# Side-chain recognition between a minibinder and a DUF1844 protein

The starting design is a 71-residue minibinder whose interface is formed by two helices and the loop between them. Its target is a DUF1844 domain-containing protein from Chloroflexota, or possibly a single domain of that protein.

Target sequence: MSEETSNGIISEDQAVELLALFVSSAQLLMHEPAHYGPLRLLTATERLSAMMLEKATEETRPFLELAIERIPQMHVQMSDVPAYKAGLEELNAAIGDCLVRRAGLEEGASQ

Starting design: MSLKEEIKKLAKEYKAAKQDQIDQVIEFLANNDPKSPEGIKKMLKIYDKGDEKLAKILRKIYKLSKKLKAQ

Predicted starting complex, target first:
Amino acid sequence: MSEETSNGIISEDQAVELLALFVSSAQLLMHEPAHYGPLRLLTATERLSAMMLEKATEETRPFLELAIERIPQMHVQMSDVPAYKAGLEELNAAIGDCLVRRAGLEEGASQ
Amino acid sequence: MSLKEEIKKLAKEYKAAKQDQIDQVIEFLANNDPKSPEGIKKMLKIYDKGDEKLAKILRKIYKLSKKLKAQ
Repeated sequence: MSEETSNGIISEDQAVELLALFVSSAQLLMHEPAHYGPLRLLTATERLSAMMLEKATEETRPFLELAIERIPQMHVQMSDVPAYKAGLEELNAAIGDCLVRRAGLEEGASQ
Repeated sequence: MSLKEEIKKLAKEYKAAKQDQIDQVIEFLANNDPKSPEGIKKMLKIYDKGDEKLAKILRKIYKLSKKLKAQ
């Protein structure tokens, strides 16, 4: 019901699930063309974002919501390399914005 | 079957499911163009099904592990 196994932003069980995804993906990539590497990394990003969403701070939440929404769309478009690269740039920009917000610099960053 | 034996059985199932996912990826690469839109859609299905199966097994193990620790 209200059973929470951790006081952190994700539980140890969730962290182990993500670690399993990373290790399994690395194993699969030994057999796959290199362009599937970004797909597996973004799959892990999406999963971590979903795990974090419930307890995330207001500074981090916009990135998590963007990742959850956009990453599946990017995977469907992976054969369109320019569109995929643009999606990666969007995610990187959003991480940058998140870091600025977390540091308390967003209101002054434009100056 | 004891909680410990159930967890061990699930650990074996996890290993088998992971190997099955690897086998499906290898078979896909032998029969499909991994760069084509159709190939990418097939690979995404293989990933989604395999990843969800692995996650479900891990979640079952978590649940039983908490039960065991509560004894």

All structures and outcomes described here are predicted by a model, and none has been measured.

The binder's first helix lies along target Q27, L28, H31 and E32, and its loop meets target P33, H35 and Y36. The second helix runs from target M78 and S79, past L39 and R40, to an acidic patch at D13 and E17. Every mutation is made in the binder, and each trial is compared with the parent sequence, the best design up to that point.

Trial 1. Y47H changes a second-helix tyrosine that hydrogen-bonds to target E32 and rests against E32, Y36, L39 and R40. Predicted affinity is much higher, and the mutation enters the parent sequence. Histidine keeps the bond to E32 but packs only against R40. Since a design with less packing fares better, the likely explanation is fit: a compact polar ring may suit the space between these two charged residues better than a long phenol.

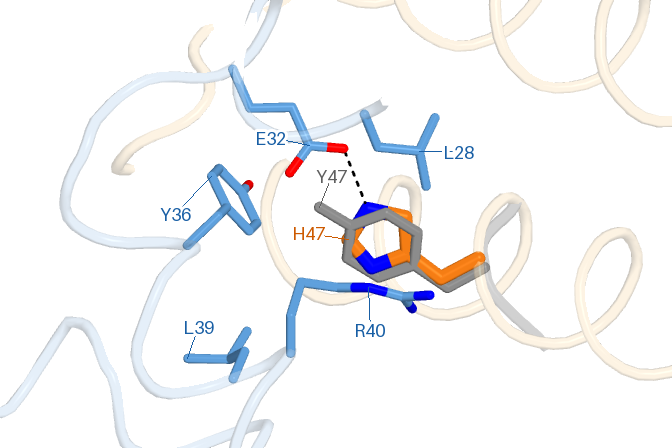
Y47H beside target E32, Y36, L39 and R40, with the old side chain in gray, the new one in orange and target residues in blue. Throughout, dashed lines are the polar contacts of just the one model drawn; the text counts only contacts that most of the models share.

Trial 2. D51Y+Y62N alters two second-helix residues: D51 forms a salt bridge with target R40, and Y62 lies against target D13. The pair gives lower predicted affinity and is not kept. Y51 reaches target L21, T43 and R47 and hydrogen-bonds to S25 and R40, while N62 still touches D13. The added contacts may not repay the lost charge pair, although the smaller residue at 62 could also be responsible.

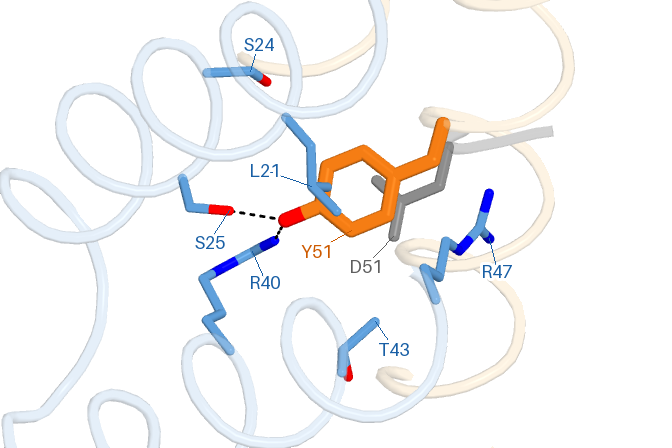
D51Y among target L21, S25, R40, T43 and R47.

Trial 3. H47L puts an aliphatic side chain in place of the histidine that bonds to target E32 and leans on R40. Predicted affinity is far lower, so histidine stays. Leucine still touches R40 but cannot hydrogen-bond to E32, which probably leaves that carboxylate poorly satisfied. The bond cannot be the whole story, because tyrosine also makes it and is less favored than histidine.

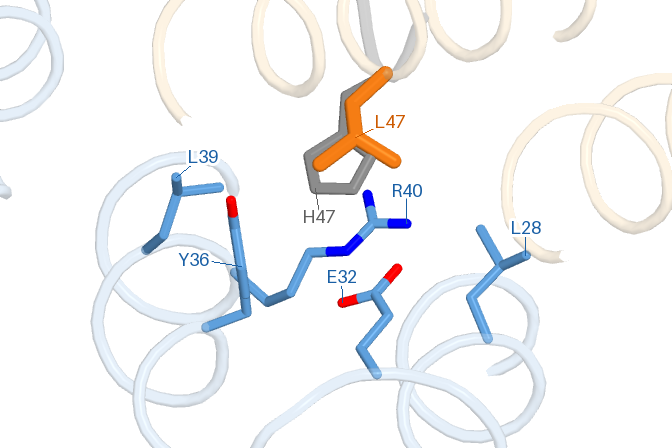
H47L near target E32, Y36, L39 and R40.

Trial 4. F28L+K66S changes a first-helix phenylalanine with no lasting target contact and a second-helix lysine that, in this parent, only grazes target M1 and E4. The result is higher predicted affinity, and both mutations are carried forward. Neither new residue holds a contact with the target, and binder P34 stops packing against target Y36. The contacts do not explain the gain, and neither mutation can be credited alone.

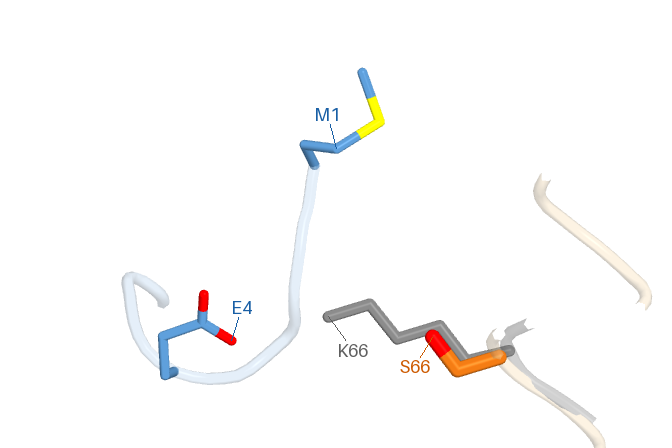
K66S with target M1 and E4.

Trial 5. S66R places a positive charge late in the second helix, where serine makes no persistent contact with the target. Predicted affinity is essentially unchanged, and the parent sequence keeps serine. The arginine does form a salt bridge with target D13. A charge pair at the edge of an interface competes with water and restrains a flexible side chain, costs that may cancel its benefit.

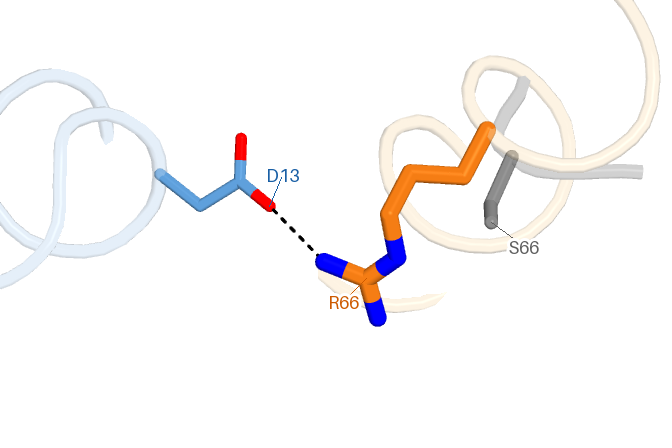
S66R and target D13.

Trial 6. R59K exchanges one basic residue for another in the second helix, where R59 pairs with target E17 and sits near the like charge of target R47. With lysine, predicted affinity is lower, so arginine is retained. K59 only brushes E17, and the hydrogen bond that binder H47 makes to target R40 in this parent also disappears. Positive charge alone seems insufficient here; the reach and broad hydrogen-bonding head of arginine probably help it hold the glutamate.

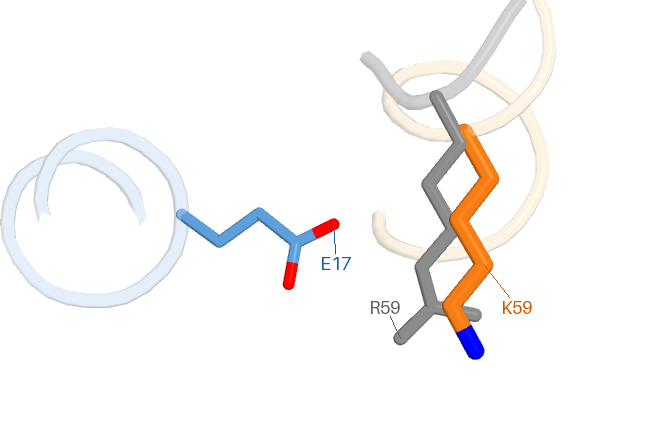
R59K and target E17.

Trial 7. K35R modifies a loop lysine that rests on target H35. Predicted affinity stays about where it was, and the parent sequence is unchanged. Arginine rests on the same histidine and finds no additional partner. The two long, charged side chains appear to offer this site much the same surface.

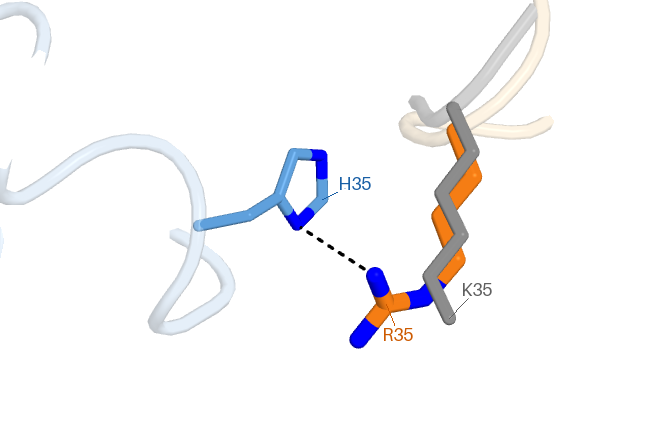
K35R beside target H35.

Trial 8. R59V substitutes a short, branched side chain for the arginine that bridges to target E17 near R47. Predicted affinity is much lower, and the mutation is discarded. Valine makes no sustained target contact, and removing the like charge near R47 evidently does not compensate. Arginine, lysine and valine rank in the order of their engagement with E17, which suggests that this salt bridge matters. Valine's modest helix propensity may add to the cost.

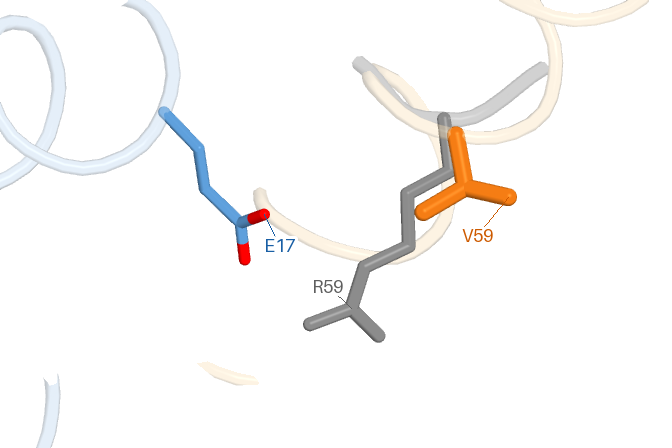
R59V and target E17.

Trial 9. Y14H+P34R combines mutations in the first helix and the loop. Y14 skims target A20, while P34 packs against target P33 and bonds through its backbone to H35 and Y36. The double mutant has far lower predicted affinity and is set aside. H14 has no stable contact, and R34 stays against P33 without either backbone bond. Binder K18 also loses a hydrogen bond to target S24. Proline may hold the loop in a shape suited to backbone pairing, but its role is not separated from that of Y14.

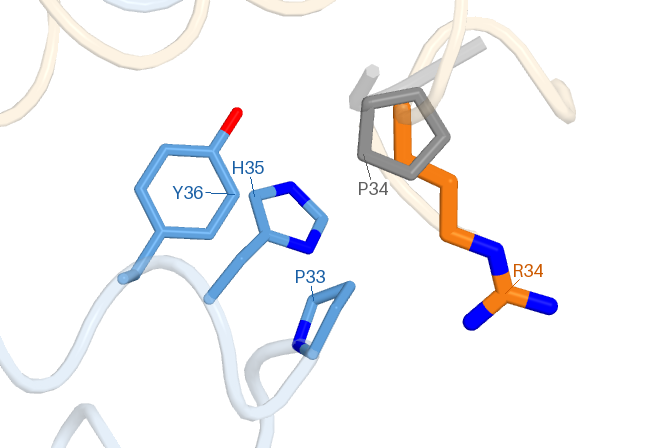
P34R beside target P33, H35 and Y36.

Trial 10. L54Q+A55L changes neighbors in the second helix that make only glancing contacts, L54 with target S24 and A55 with target E17 and R47. Predicted affinity is lower, and neither mutation is kept. Q54 hydrogen-bonds to S24, while L55 packs against E17, as do binder R59 and Y62. These gains do not account for the outcome. Possibly L54 supports the packing of the binder's own helices, or the larger residue at 55 crowds the glutamate.

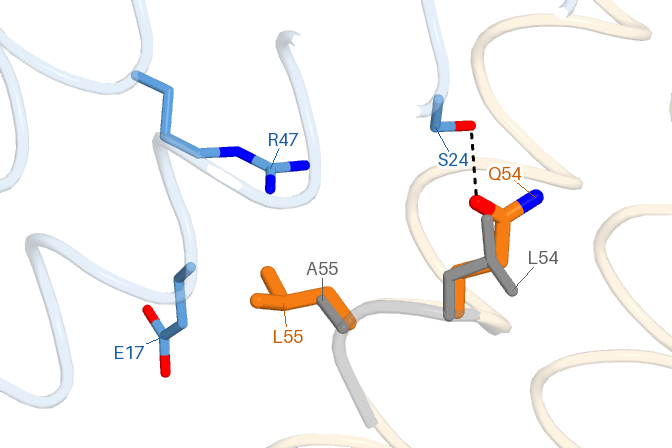
L54Q+A55L with target E17, S24 and R47.

Trial 11. L44P replaces a second-helix leucine that lies against target L39 and H75. Much lower predicted affinity follows, and leucine remains. Proline hardly reaches L39, and two hydrogen bonds are lost, from binder H47 to target R40 and from the backbone of binder P34 to target H35. Because proline lacks the amide hydrogen that a helix needs, it probably distorts this segment as well as removing nonpolar contact.

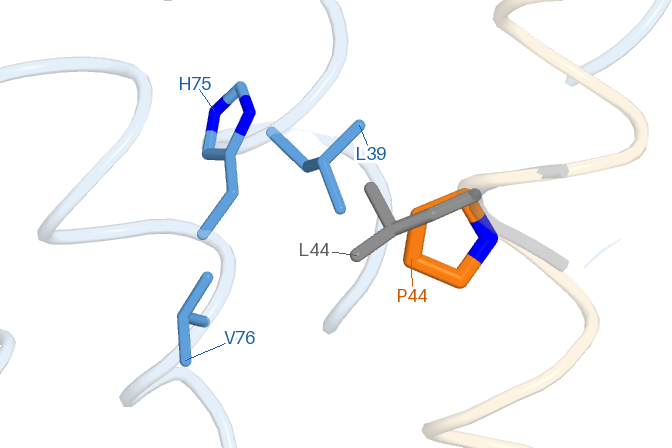
L44P near target L39, H75 and V76.

Trial 12. K35L removes the charge from the loop residue that rests on target H35. Predicted affinity is higher, and L35 joins the parent sequence. Leucine covers both target P33 and H35, and binder H47 gains contact with target Y36. In exchange, binder L29 leaves P33 and binder P34 loses its backbone bond to H35. The two target rings probably suit a compact nonpolar partner, which fits the similar, less favorable results for lysine and arginine.

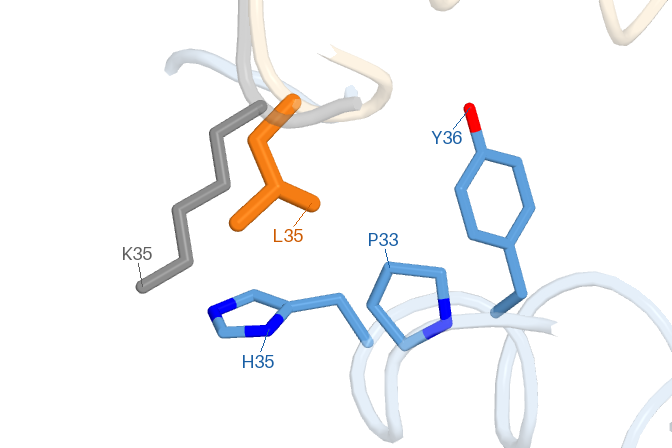
K35L beside target P33, H35 and Y36.

Trial 13. S66R is tested again, now alongside L35, with the serine still making no lasting target contact. There is no appreciable change in predicted affinity, and serine stays. Arginine once more bridges to target D13. The same result in two backgrounds supports the view that this peripheral charge pair adds little.

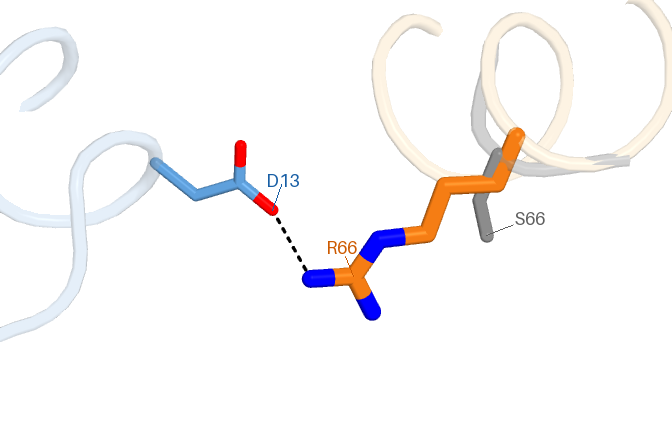
S66R and target D13 in the design carrying L35.

Trial 14. Q21W enlarges a first-helix residue that packs against target L28. Predicted affinity turns out far lower, so the parent sequence keeps glutamine. Tryptophan touches L28 and extends to target R40, but binder K18 loses its bond to the backbone of target S24 and its packing on S24 and Q27, gaining a hydrogen bond to Q27 instead. The bulky ring may disturb the seating of the first helix, with K18 paying the price.

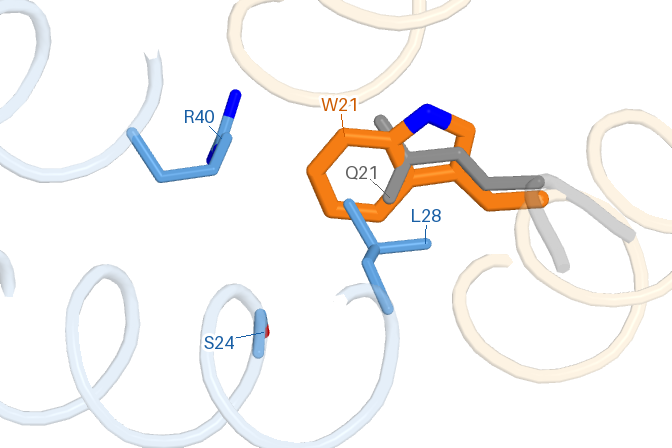
Q21W among target S24, L28 and R40.

Trial 15. L44I substitutes an isomer for the leucine that contacts target L39 and H75. The two designs have similar predicted affinity, and leucine is retained. Isoleucine keeps H75 and trades L39 for target V76. Taken with the proline result, this suggests that the site needs a medium-sized nonpolar side chain on an intact helix but tolerates different branching.

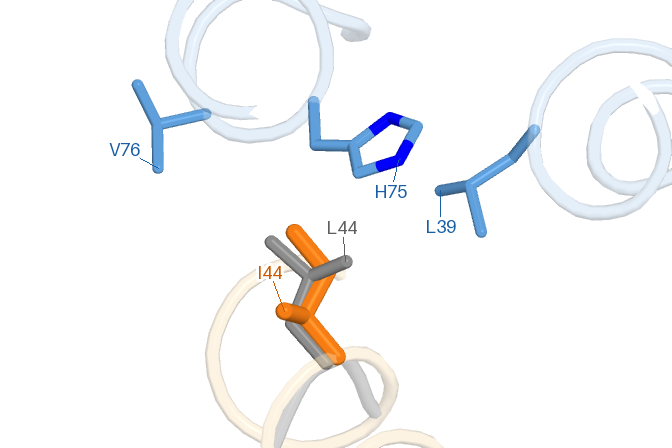
L44I near target L39, H75 and V76.

Trial 16. I40Y+H47M changes two second-helix residues. I40 packs against target M78 and S79, while H47 now hydrogen-bonds to target E32 and R40 and rests on Y36 and R40. Together the mutations give much lower predicted affinity, and both are dropped. Y40 keeps the old contacts and adds Y36. M47 touches target L39 and R40 but makes neither hydrogen bond, and binder D51 loses its salt bridge with R40. Disruption of this polar network is a plausible cause, consistent with H47L, though I40Y may contribute.

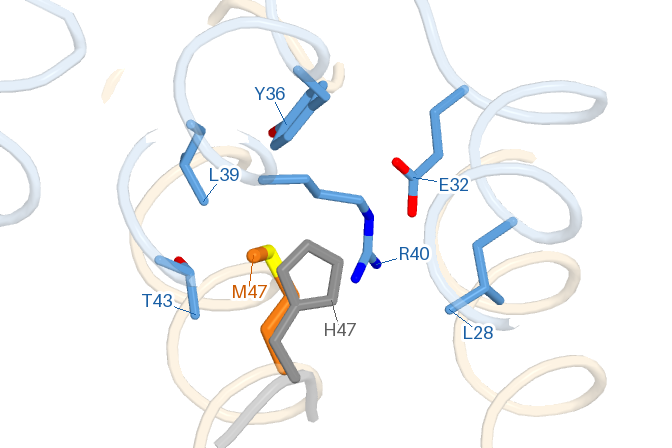
H47M among target E32, Y36, L39 and R40.

Trial 17. Q21V+I22L alters adjacent first-helix residues, Q21 lying on target L28 and I22 on target Q27 and H31. Predicted affinity is lower, leaving the parent sequence as it is. V21 still meets L28, and L22 keeps H31 while moving from Q27 to L28. Binder K18 loses its hydrogen bonds to target S24 and its packing against Q27. As with Q21W, the loss may arise through K18, but it cannot be assigned to either mutation alone.

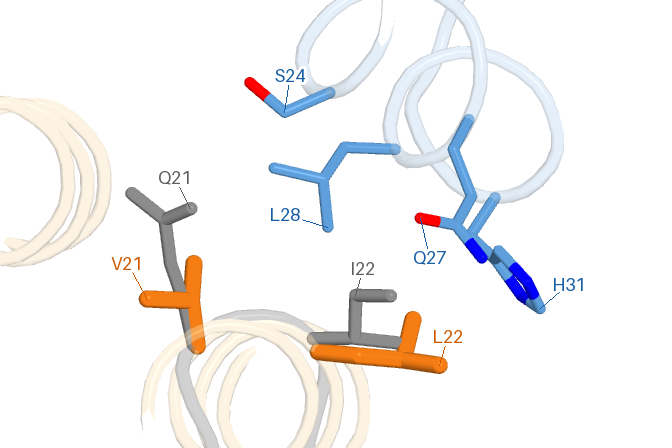
Q21V+I22L with target S24, Q27, L28 and H31.

Trial 18. L54V shortens the second-helix leucine that lightly touches target S24. This mutation gives lower predicted affinity and is not adopted. Valine just reaches target A20, and binder K18 again loses its bonds to S24 and its contact with Q27. Leucine may therefore help to position the two helices, a supporting role that would also fit the result for L54Q+A55L.

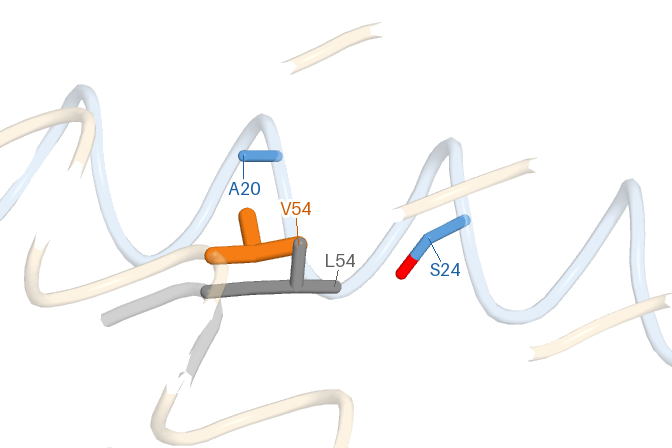
L54V near target A20 and S24.

Trial 19. M43Y introduces an aromatic ring in the second helix, where methionine packs against target E32 and Y36. Predicted affinity is far lower, and methionine stays. Y43 keeps those contacts, adds target L39 and hydrogen-bonds to E32 and R40. Meanwhile binder H47 loses its bond to E32 and its contact with Y36, and binder L44 leaves L39. The tyrosine appears to compete with the histidine for the same partners, displacing a better arrangement.

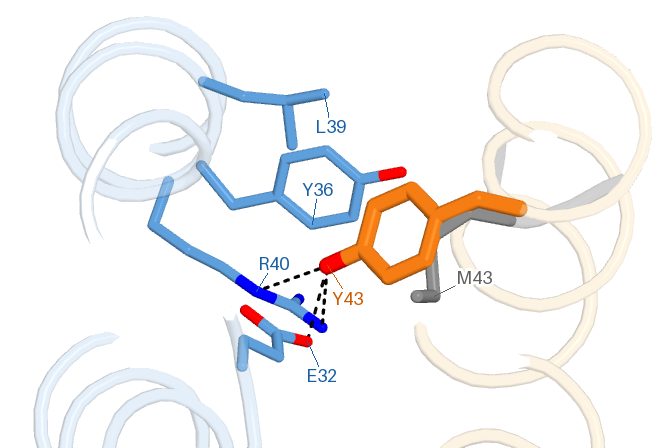
M43Y among target E32, Y36, L39 and R40.

The best design overall is the one from trial 12, which differs from the start by F28L+K35L+Y47H+K66S. Its predicted affinity is much higher than that of the starting design, and its interface is modelled with confidence.

Final design: MSLKEEIKKLAKEYKAAKQDQIDQVIELLANNDPLSPEGIKKMLKIHDKGDEKLAKILRKIYKLSSKLKAQ

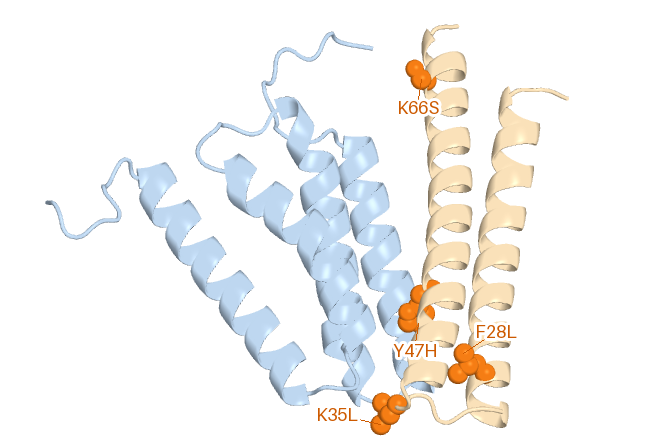
The final complex, with the target in pale blue, the binder in pale orange and the side chains that differ from the start as orange spheres.

The predictions favor a binder with a compact polar center facing target E32 and R40. Histidine at binder position 47 bonds to both, D51 pairs with R40, and a flexible methionine at 43 packs alongside without competing. Around this center they favor nonpolar side chains of moderate size: leucine at 35 against target P33 and H35, and leucine or isoleucine at 44 against target H75. Binder I40 covers target M78 and S79, and P34 presents the loop backbone to target Y36.

Along the first helix, the favored arrangement keeps binder K18 bonded to target S24, Q21 against target L28 and I22 against target Q27 and H31, with L54 probably supporting it from the second helix. At the acidic patch, arginine at binder position 59 is preferred for target E17, whereas a bridge from position 66 to target D13 brings no clear predicted benefit. The changes to avoid are aliphatic residues at 47, large rings at 21 or 43, proline at 44, and shorter side chains at 54 or 59. On this target, new contacts are often a poor trade when they displace existing polar ones.